Engineer: A loop phenylalanine lies among the hydrophobic side chains at the site on our target, a DUF2513 domain-containing protein. Facing it is an 84-residue minibinder.

The target sequence is: MKRDMDLIRRIAFATEELESGQTLDGLEDVEPATFAQHVVWMKEAGLVEAIVPTRLSGEGDFAMVNRLTWQGCDFLDAARDEGLWSKAKATVIKPSASFTFGLLKDWLTSEIRQGLPTLGM

The starting binder is: NKLRYLEPEELQQLINFAENALRDMAEGGAVEIARRLRRRYRRALRRYRRLVREGAPAEEISAALRRLLRAIREVLRERRRLSQ

Predicted starting complex, target first:
Amino acid sequence: MKRDMDLIRRIAFATEELESGQTLDGLEDVEPATFAQHVVWMKEAGLVEAIVPTRLSGEGDFAMVNRLTWQGCDFLDAARDEGLWSKAKATVIKPSASFTFGLLKDWLTSEIRQGLPTLGM
Amino acid sequence: NKLRYLEPEELQQLINFAENALRDMAEGGAVEIARRLRRRYRRALRRYRRLVREGAPAEEISAALRRLLRAIREVLRERRRLSQ
């Protein structure tokens, strides 16, 4: 399974909308196993606090996201603008044979620091 | 594939979320729903804990864990539905 950066962004948005004491355990149009795997990756990247039992009869289809971390808030804020996110997909995510999350973060940070318009890459 | 139990810290976090949600539902007036969900959740929790304590076969522990996680999910989803 390959990382879907649009899904990661969607999970971050849905997590931000949680009220105190609520958790996120899936998205309407996302297979449970796909959701759980992306939560594992977001937890490994330090973006969320979550509970993901990893050895449940080999099925990894349960995840419960509690909140965004500080780093998760920073990622979502950098990725919040739809226009900038579209540019990130076209410029960094889609064309990269060697895409990394670090590359995406660096690119988004640079674009925000420069303000809009953005294409002085 | 190795089967593992839920880590104690993870289990305690799930318990905290479930118990808080059940309390909020009851305080918000959904007493009968909260009572039904609490009974299912606590039955599943007791069975899981008993099987782990007794060193039951891994397949039985895994099935009990799956039932527990389903019961917790139902509690959390109902709490969220009621708060919308």
């Amino acid at each position: 399974m390959k990382r879907d950066m649009d899904l990661i962004r969607r999970i971050a948005f849905a997590t931000e909308e949680l009220e105190s004491g609520q958790t996120l355990d899936g998205l309407e149009d996302v297979e449970p196993a796909t959701f759980a795997q992306h939560v594992v990756w977001m937890k490994e990247a330090g973006l969320v606090e979550a509970i993901v039992p990893t050895r449940l009869s080999g099925e990894g289809d349960f995840a419960m996201v509690n909140r965004l971390t500080w780093q998760g808030c920073d990622f979502l804020d950098a990725a919040r603008d739809e226009g900038l996110w579209s540019k990130a997909k076209a410029t960094v995510i889609k064309p990269s044979a060697s895409f990394t999350f670090g590359l995406l973060k660096d690119w988004l940070t640079s674009e925000i620091r420069q303000g809009l318009p953005t294409l002085g890459m | 594939n190795k089967l593992r139990y839920l880590e104690p810290e993870e289990l305690q976090q799930l318990i905290n979320f479930a118990e808080n949600a059940l309390r909020d539902m009851a305080e918000g007036g959904a007493v009968e729903i909260a009572r039904r969900l609490r009974r299912r959740y606590r039955r599943a929790l007791r069975r899981y804990r008993r099987l782990v304590r007794e060193g039951a076969p891994a397949e039985e522990i895994s099935a009990a864990l799956r039932r527990l996680l389903r019961a917790i999910r139902e509690v959390l989803r109902e709490r969220r539905r009621l708060s919308q």

Analyst: Every structure and every effect on binding here is a computed estimate, not a measurement.

Engineer: Binder Phe17, in helix 1, rests against target Thr23, Ile51, Met64 and Asn66. Does the binder bind the target better with p.Phe17Leu?

Analyst: No, it is predicted to bind about the same. Leucine keeps only target Thr23, and binder Leu14 loses target Phe62 and Met64. The ring's wider reach seems dispensable, but the starting design remains the running best.

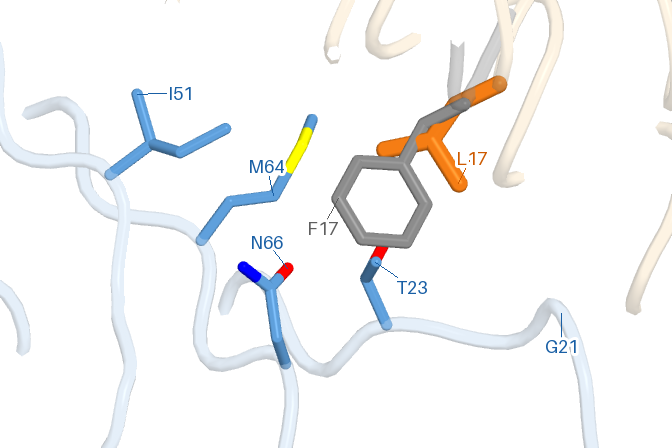
The p.Phe17Leu edit, with the old side chain gray, the new one orange, and target residues including Thr23, Ile51, Met64 and Asn66 blue. Here and below, any dashes link polar atoms that lie close in one sampled model; the text follows the consensus of the predictions, so the two can differ.

Engineer: Binder Arg66, in helix 3, has a hydrogen bond to target Ser57 and a salt bridge to Glu59. If we swap in p.Arg66Ser, does the binder hold on any differently?

Analyst: Not really; the modelled hold is the same as before. Serine makes no lasting contact, so those polar links probably add little, perhaps because water competes for them. Arg66 stays.

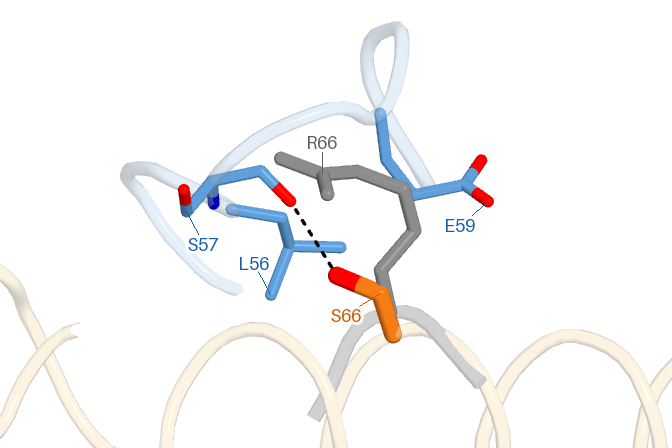
The p.Arg66Ser edit beside target Leu56, Ser57 and Glu59.

Engineer: Binder Leu14, in helix 1, sits against target Ile51, Phe62 and Met64. After p.Leu14Trp, how well does this binder bind?

Analyst: Less well than before, the prediction says. The mutant has no reliable placement on the target, so its contacts can't be read. Tryptophan may be too bulky for this hydrophobic patch, and Leu14 is kept.

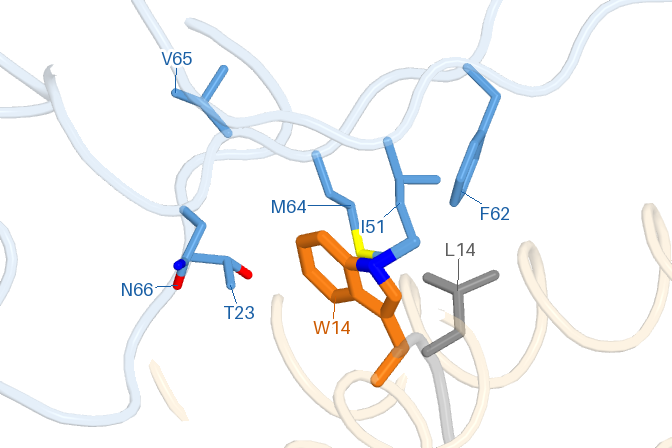
The p.Leu14Trp edit with target Ile51, Phe62 and Met64.

Engineer: Binder Leu6, in the N-terminal loop, touches target Pro53. How would p.Leu6Ile change the interaction?

Analyst: It likely wouldn't change the predicted binding. Isoleucine still meets target Pro53, while binder Arg80 gains target Gln22 and binder Phe17 loses target Met64. Either aliphatic shape seems to suit the proline ring, and the running best is unchanged.

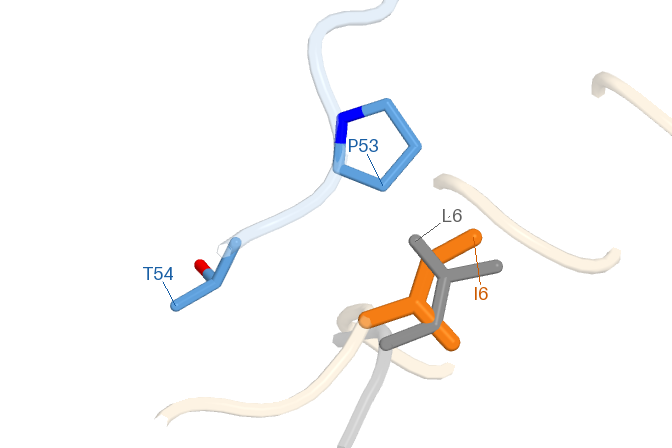
The p.Leu6Ile edit next to target Pro53 and Thr54.

Engineer: In the same loop, binder Arg4 lies against target Arg55. Does the binder bind better with p.Arg4Trp?

Analyst: Yes, it is predicted to bind better, and this mutant becomes the running best. Tryptophan spreads over target Pro53, Arg55, Gly60, Asp61 and Phe62, and the binder shifts. The backbone of binder Asn1 now hydrogen-bonds to target Ser57, and that of binder Leu3 to the backbone of target Leu56 and Ser57. Binder Glu10, Phe17 and Leu69 lose target Ile51, Met64 and Pro53, respectively. A broad, neutral ring probably fits this loop better than a positive charge set beside another arginine.

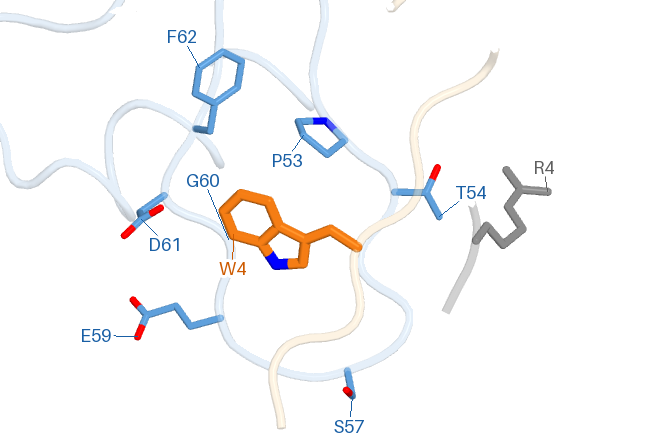
The p.Arg4Trp edit, with the old binder laid onto the new pose, near target Pro53, Gly60, Asp61 and Phe62.

Engineer: Binder Leu3 now makes those backbone bonds to target Leu56 and Ser57. If we swap in p.Leu3Asn, does the binder hold on any differently?

Analyst: Yes, it is expected to lose hold. Asparagine only grazes target Thr54, Arg55 and Leu56, and the backbone bonds vanish, although binder Arg66 gains a salt bridge to target Asp61. The side chain may help position the backbone for pairing. Leu3 stays.

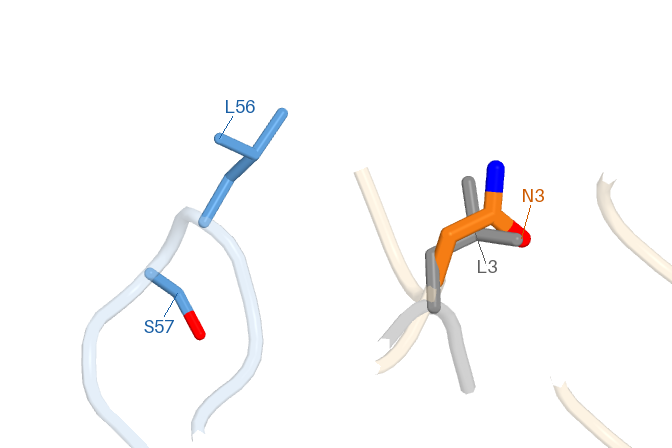
The p.Leu3Asn edit alongside target Leu56 and Ser57.

Engineer: Binder Leu69, in helix 3, leans on target Phe62. After p.Leu69Met, how well does this binder bind?

Analyst: Probably less well, going by the prediction, so Leu69 remains. Methionine reaches both target Pro53 and Phe62, while binder Leu3 gains packing with target Leu56 but loses its bond to the backbone of Ser57. These contacts don't clearly explain the drop, though ordering a flexible methionine may carry a cost.

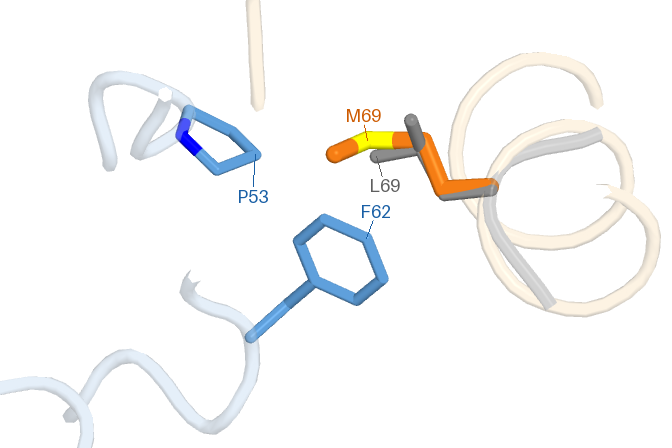
The p.Leu69Met edit with target Pro53 and Phe62.

Engineer: In helix 3, binder Arg73 lies across target Asp25, Phe62 and Met64, and binder Arg80 touches target Gln22. How would p.Arg73Leu/p.Arg80Ile change the interaction?

Analyst: It would greatly weaken the predicted binding, and no dependable pose emerges. Losing long, positive side chains near the target's acidic Asp25 is a plausible cause, but the blame can't be assigned to either edit. Neither is carried forward.

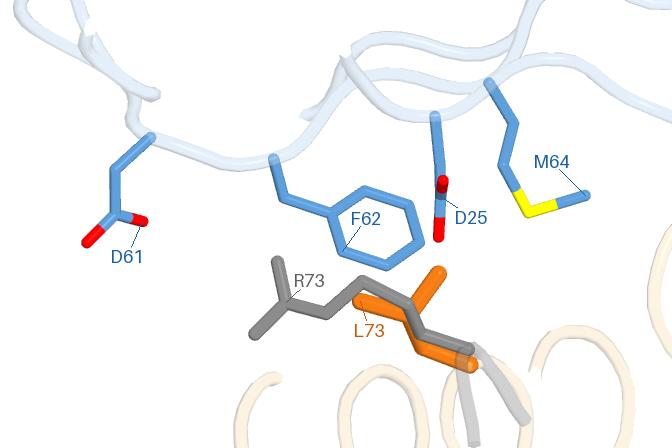
The p.Arg73Leu edit near target Asp25, Asp61, Phe62 and Met64.

Engineer: Binder Lys2, in the loop, only brushes target Ser57, Gly58, Glu59 and Asp61, and binder Arg79, in helix 3, scarcely reaches target Gln22. Does the binder bind better with p.Lys2Asp/p.Arg79Phe?

Analyst: Yes, far better in the prediction, and both edits join the running best. Binder Asp2 forms a salt bridge with target Arg55 and a hydrogen bond to Ser57, while binder Phe79 covers target Gly21 and Gln22. Binder Leu3, Glu10 and Leu69 gain packing against target Leu56, Ile51 and Pro53, respectively, though binder Asn1 and Leu3 lose their backbone bonds to target Ser57. The pair may secure both ends of the interface, with each edit's share unknown.

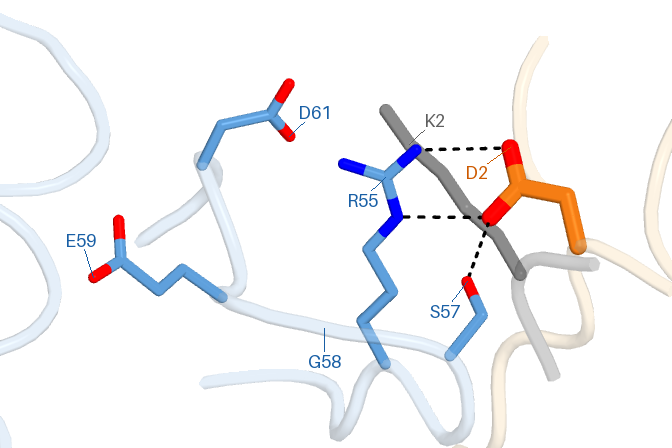
The p.Lys2Asp edit among target Arg55, Ser57, Gly58, Glu59 and Asp61.

Engineer: Binder Asp2 now engages target Arg55 and Ser57. If we swap in p.Asp2Tyr, does the binder hold on any differently?

Analyst: Yes, its computed hold weakens. Tyrosine finds no stable partner on the target. This suggests that a small, negative side chain matters here, pairing with the arginine and accepting the serine's hydrogen bond. Asp2 is retained.

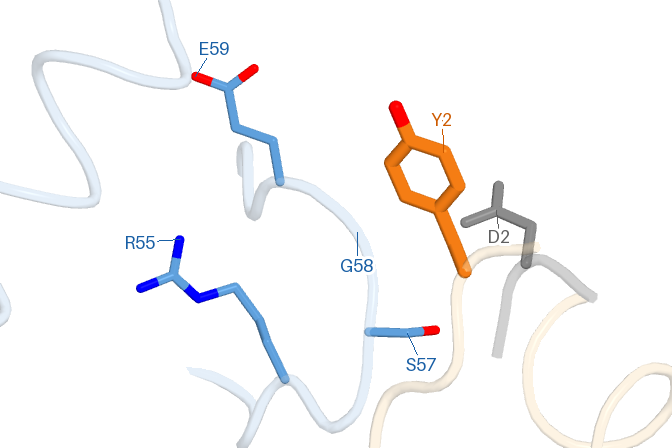
The p.Asp2Tyr edit beside target Arg55 and Ser57.

Engineer: Binder Tyr5, in the loop, pairs its backbone with that of target Thr54. After p.Tyr5Ser, how well does this binder bind?

Analyst: It is predicted to bind less well, so Tyr5 stays. Serine keeps the backbone bond and adds a hydrogen bond to target Thr54, and binder Asp2 gains packing against target Arg55. The contacts don't account for the loss.

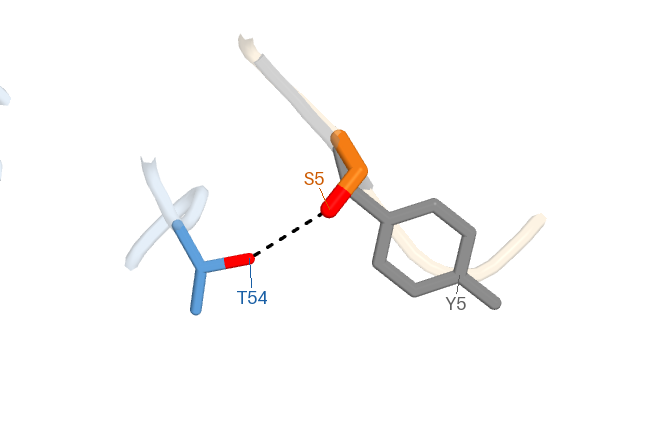
The p.Tyr5Ser edit next to target Thr54.

Engineer: Binder Phe79 lies over target Gly21 and Gln22. How would p.Phe79Gln change the interaction?

Analyst: It would be expected to weaken it. Glutamine hardly reaches either residue, though binder Ser83 gains a hydrogen bond to target Gln22. Glycine leaves the target's backbone accessible, and a flat ring probably covers it better than a flexible amide. Phe79 is kept.

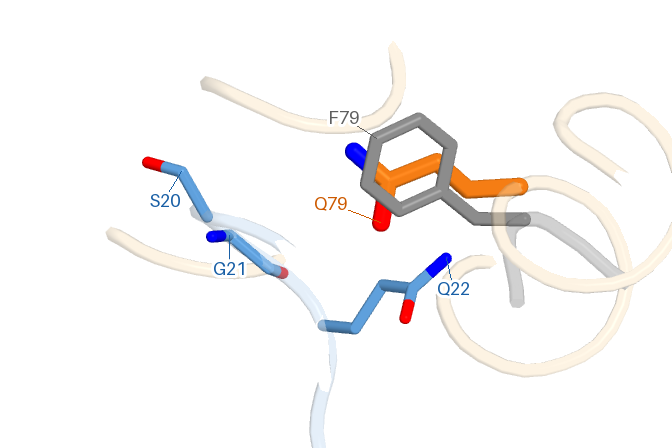
The p.Phe79Gln edit by target Ser20, Gly21 and Gln22.

Engineer: Binder Leu3 has both packing and a backbone bond with target Leu56, and binder Trp4 contacts target Pro53, Arg55, Gly60 and Asp61. Does the binder bind better with p.Leu3Asp/p.Trp4Asp?

Analyst: No, it is predicted to bind far worse, and both edits are dropped. Binder Asp3 merely skims target Arg55. Binder Asp4 touches target Arg55, Leu56 and Ser57, hydrogen-bonding to that serine's backbone. Binder Asp2 loses its salt bridge and hydrogen bond, and binder Arg73 loses target Met64. Together, the edits probably strip away hydrophobic packing and crowd the loop with negative charge.

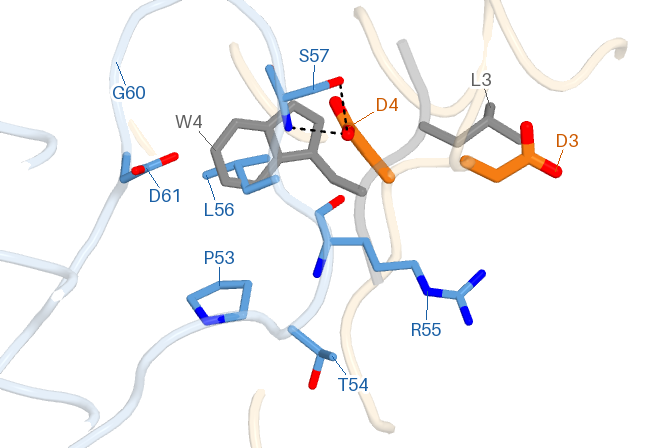
The p.Leu3Asp/p.Trp4Asp edits with target Pro53, Arg55, Leu56, Ser57, Gly60 and Asp61.

Engineer: Back at binder Tyr5, with its backbone bond to target Thr54: if we swap in p.Tyr5Gln, does the binder hold on any differently?

Analyst: Yes, it loses hold in the prediction. Glutamine keeps that bond and touches target Leu56. Binder Asp2 gains packing with target Arg55 and a bond to the backbone of Ser57, while binder Arg73 loses target Met64. Since serine and glutamine both fall short despite added contacts, the ring may help shape the binder's own loop. Tyr5 remains.

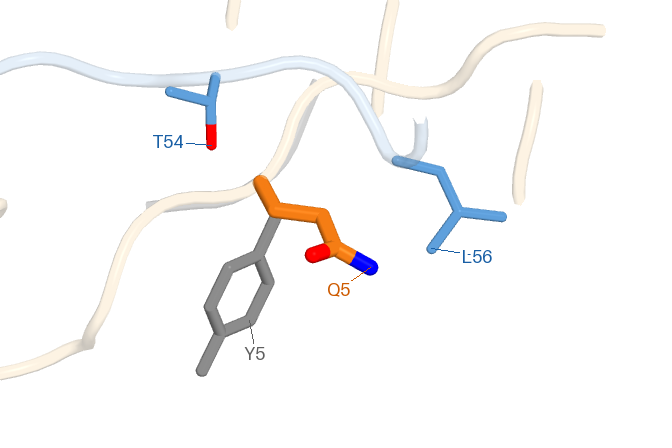
The p.Tyr5Gln edit near target Thr54 and Leu56.

Engineer: In the running best, binder Leu14 meets target Ile51 and Met64. After p.Leu14Ile, how well does this binder bind?

Analyst: Less well, as modelled, so Leu14 stays. Isoleucine touches the same residues, while binder Trp4 gains target Phe62 and binder Arg73 loses target Met64. With tryptophan also worse, this position seems sensitive to both size and shape; isoleucine branches next to the backbone, which suits a helix less well.

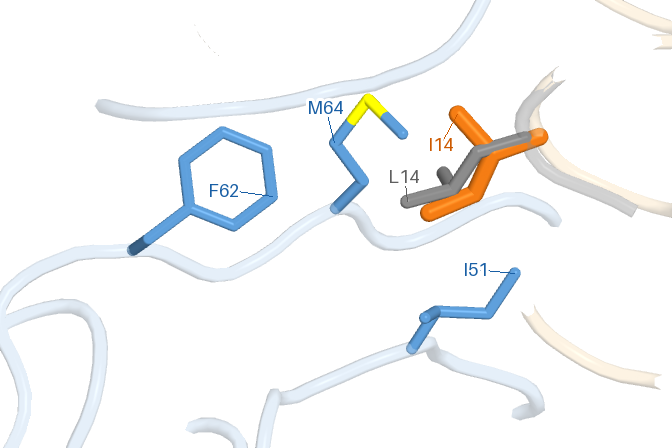
The p.Leu14Ile edit facing target Ile51, Phe62 and Met64.

Engineer: Binder Gln13, in helix 1, rests on target Ile51. How would p.Gln13Tyr change the interaction?

Analyst: It would sharply weaken the computed binding, and Gln13 is retained. Tyrosine touches target Ile51 and Asn66, binder Trp4 trades target Gly60 for Phe62, and binder Arg73 loses target Met64. The larger ring may nudge the binder out of place, but the contacts don't explain so large a drop.

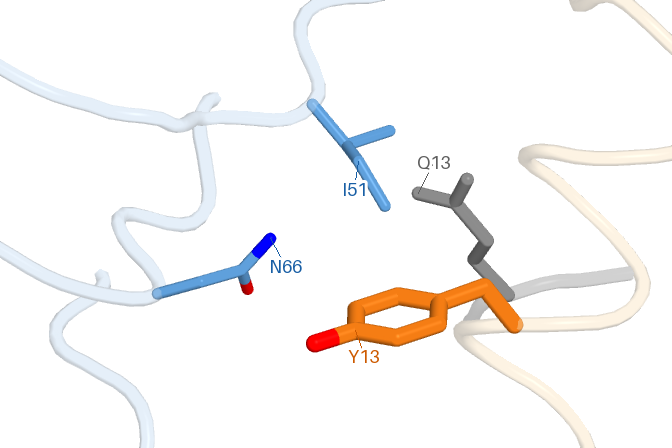
The p.Gln13Tyr edit beside target Ile51 and Asn66.

Engineer: Binder Arg80, in helix 3, now touches target Gln22, hydrogen-bonds to the backbone of target Thr23 and forms a salt bridge with target Asp25. Does the binder bind better with p.Arg80Lys?

Analyst: Yes, it is predicted to bind better, and it becomes the running best. Lysine keeps the contacts with target Gln22 and Thr23 but lacks the salt bridge, so the contacts don't explain the gain. Its smaller charged tip may sit more comfortably against that backbone.

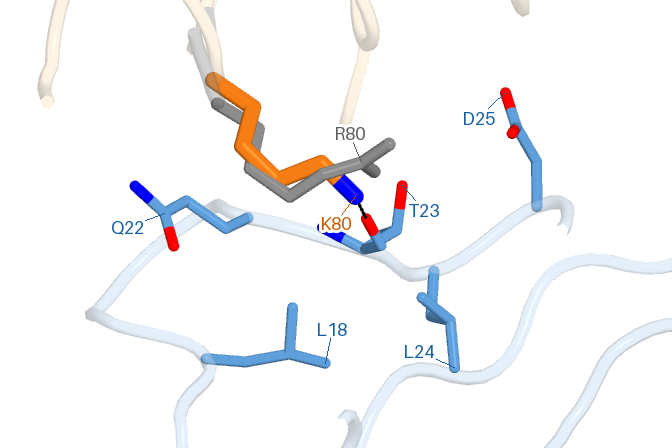
The p.Arg80Lys edit with target Gln22, Thr23 and Asp25.

Engineer: Which design comes out best overall?

Analyst: The one carrying p.Lys2Asp/p.Arg4Trp/p.Arg79Phe/p.Arg80Lys. It is predicted to bind far better than the start, with a confidently modelled interface.

Its sequence is: NDLWYLEPEELQQLINFAENALRDMAEGGAVEIARRLRRRYRRALRRYRRLVREGAPAEEISAALRRLLRAIREVLREFKRLSQ

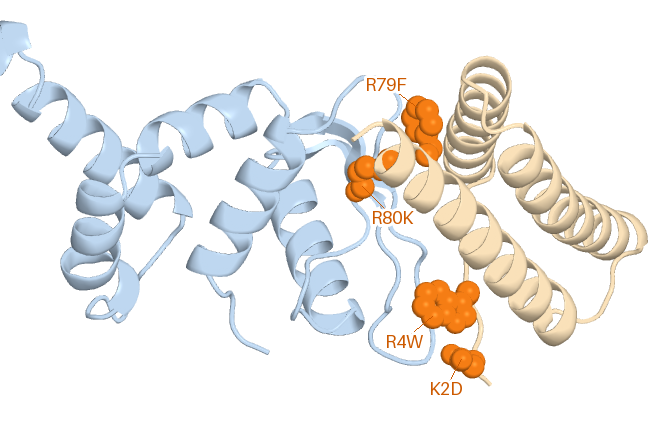
The whole final complex, with the target pale blue, the binder pale orange and the side chains that differ from the start as orange spheres.

Engineer: What does this target want from a binder?

Analyst: The predictions favor a binder loop that follows the target's loop from Pro53 to Asp61. That means aspartate at binder position 2 for target Arg55 and Ser57, tryptophan at 4 for broad packing, and leucine at 3 and tyrosine at 5 where the backbones pair.

In the middle, they favor leucines at binder positions 14 and 69 against the patch of target Ile51, Pro53, Phe62 and Met64. Further along helix 3, they favor phenylalanine at 79 over target Gly21 and Gln22, and lysine at 80 by the backbone of target Thr23. Binder Arg73 and Arg77 face target Asp25, though neither is edited alone. Binder positions 6, 17 and 66 tolerate the one substitution each receives in the starting design.

The predictions argue against large rings at binder positions 13 and 14, isoleucine at 14 and methionine at 69. They also disfavor polar replacements for binder Leu3, Tyr5 or Phe79, acids at both 3 and 4, and making 73 and 80 hydrophobic together. An extra contact alone is no assurance of better predicted binding.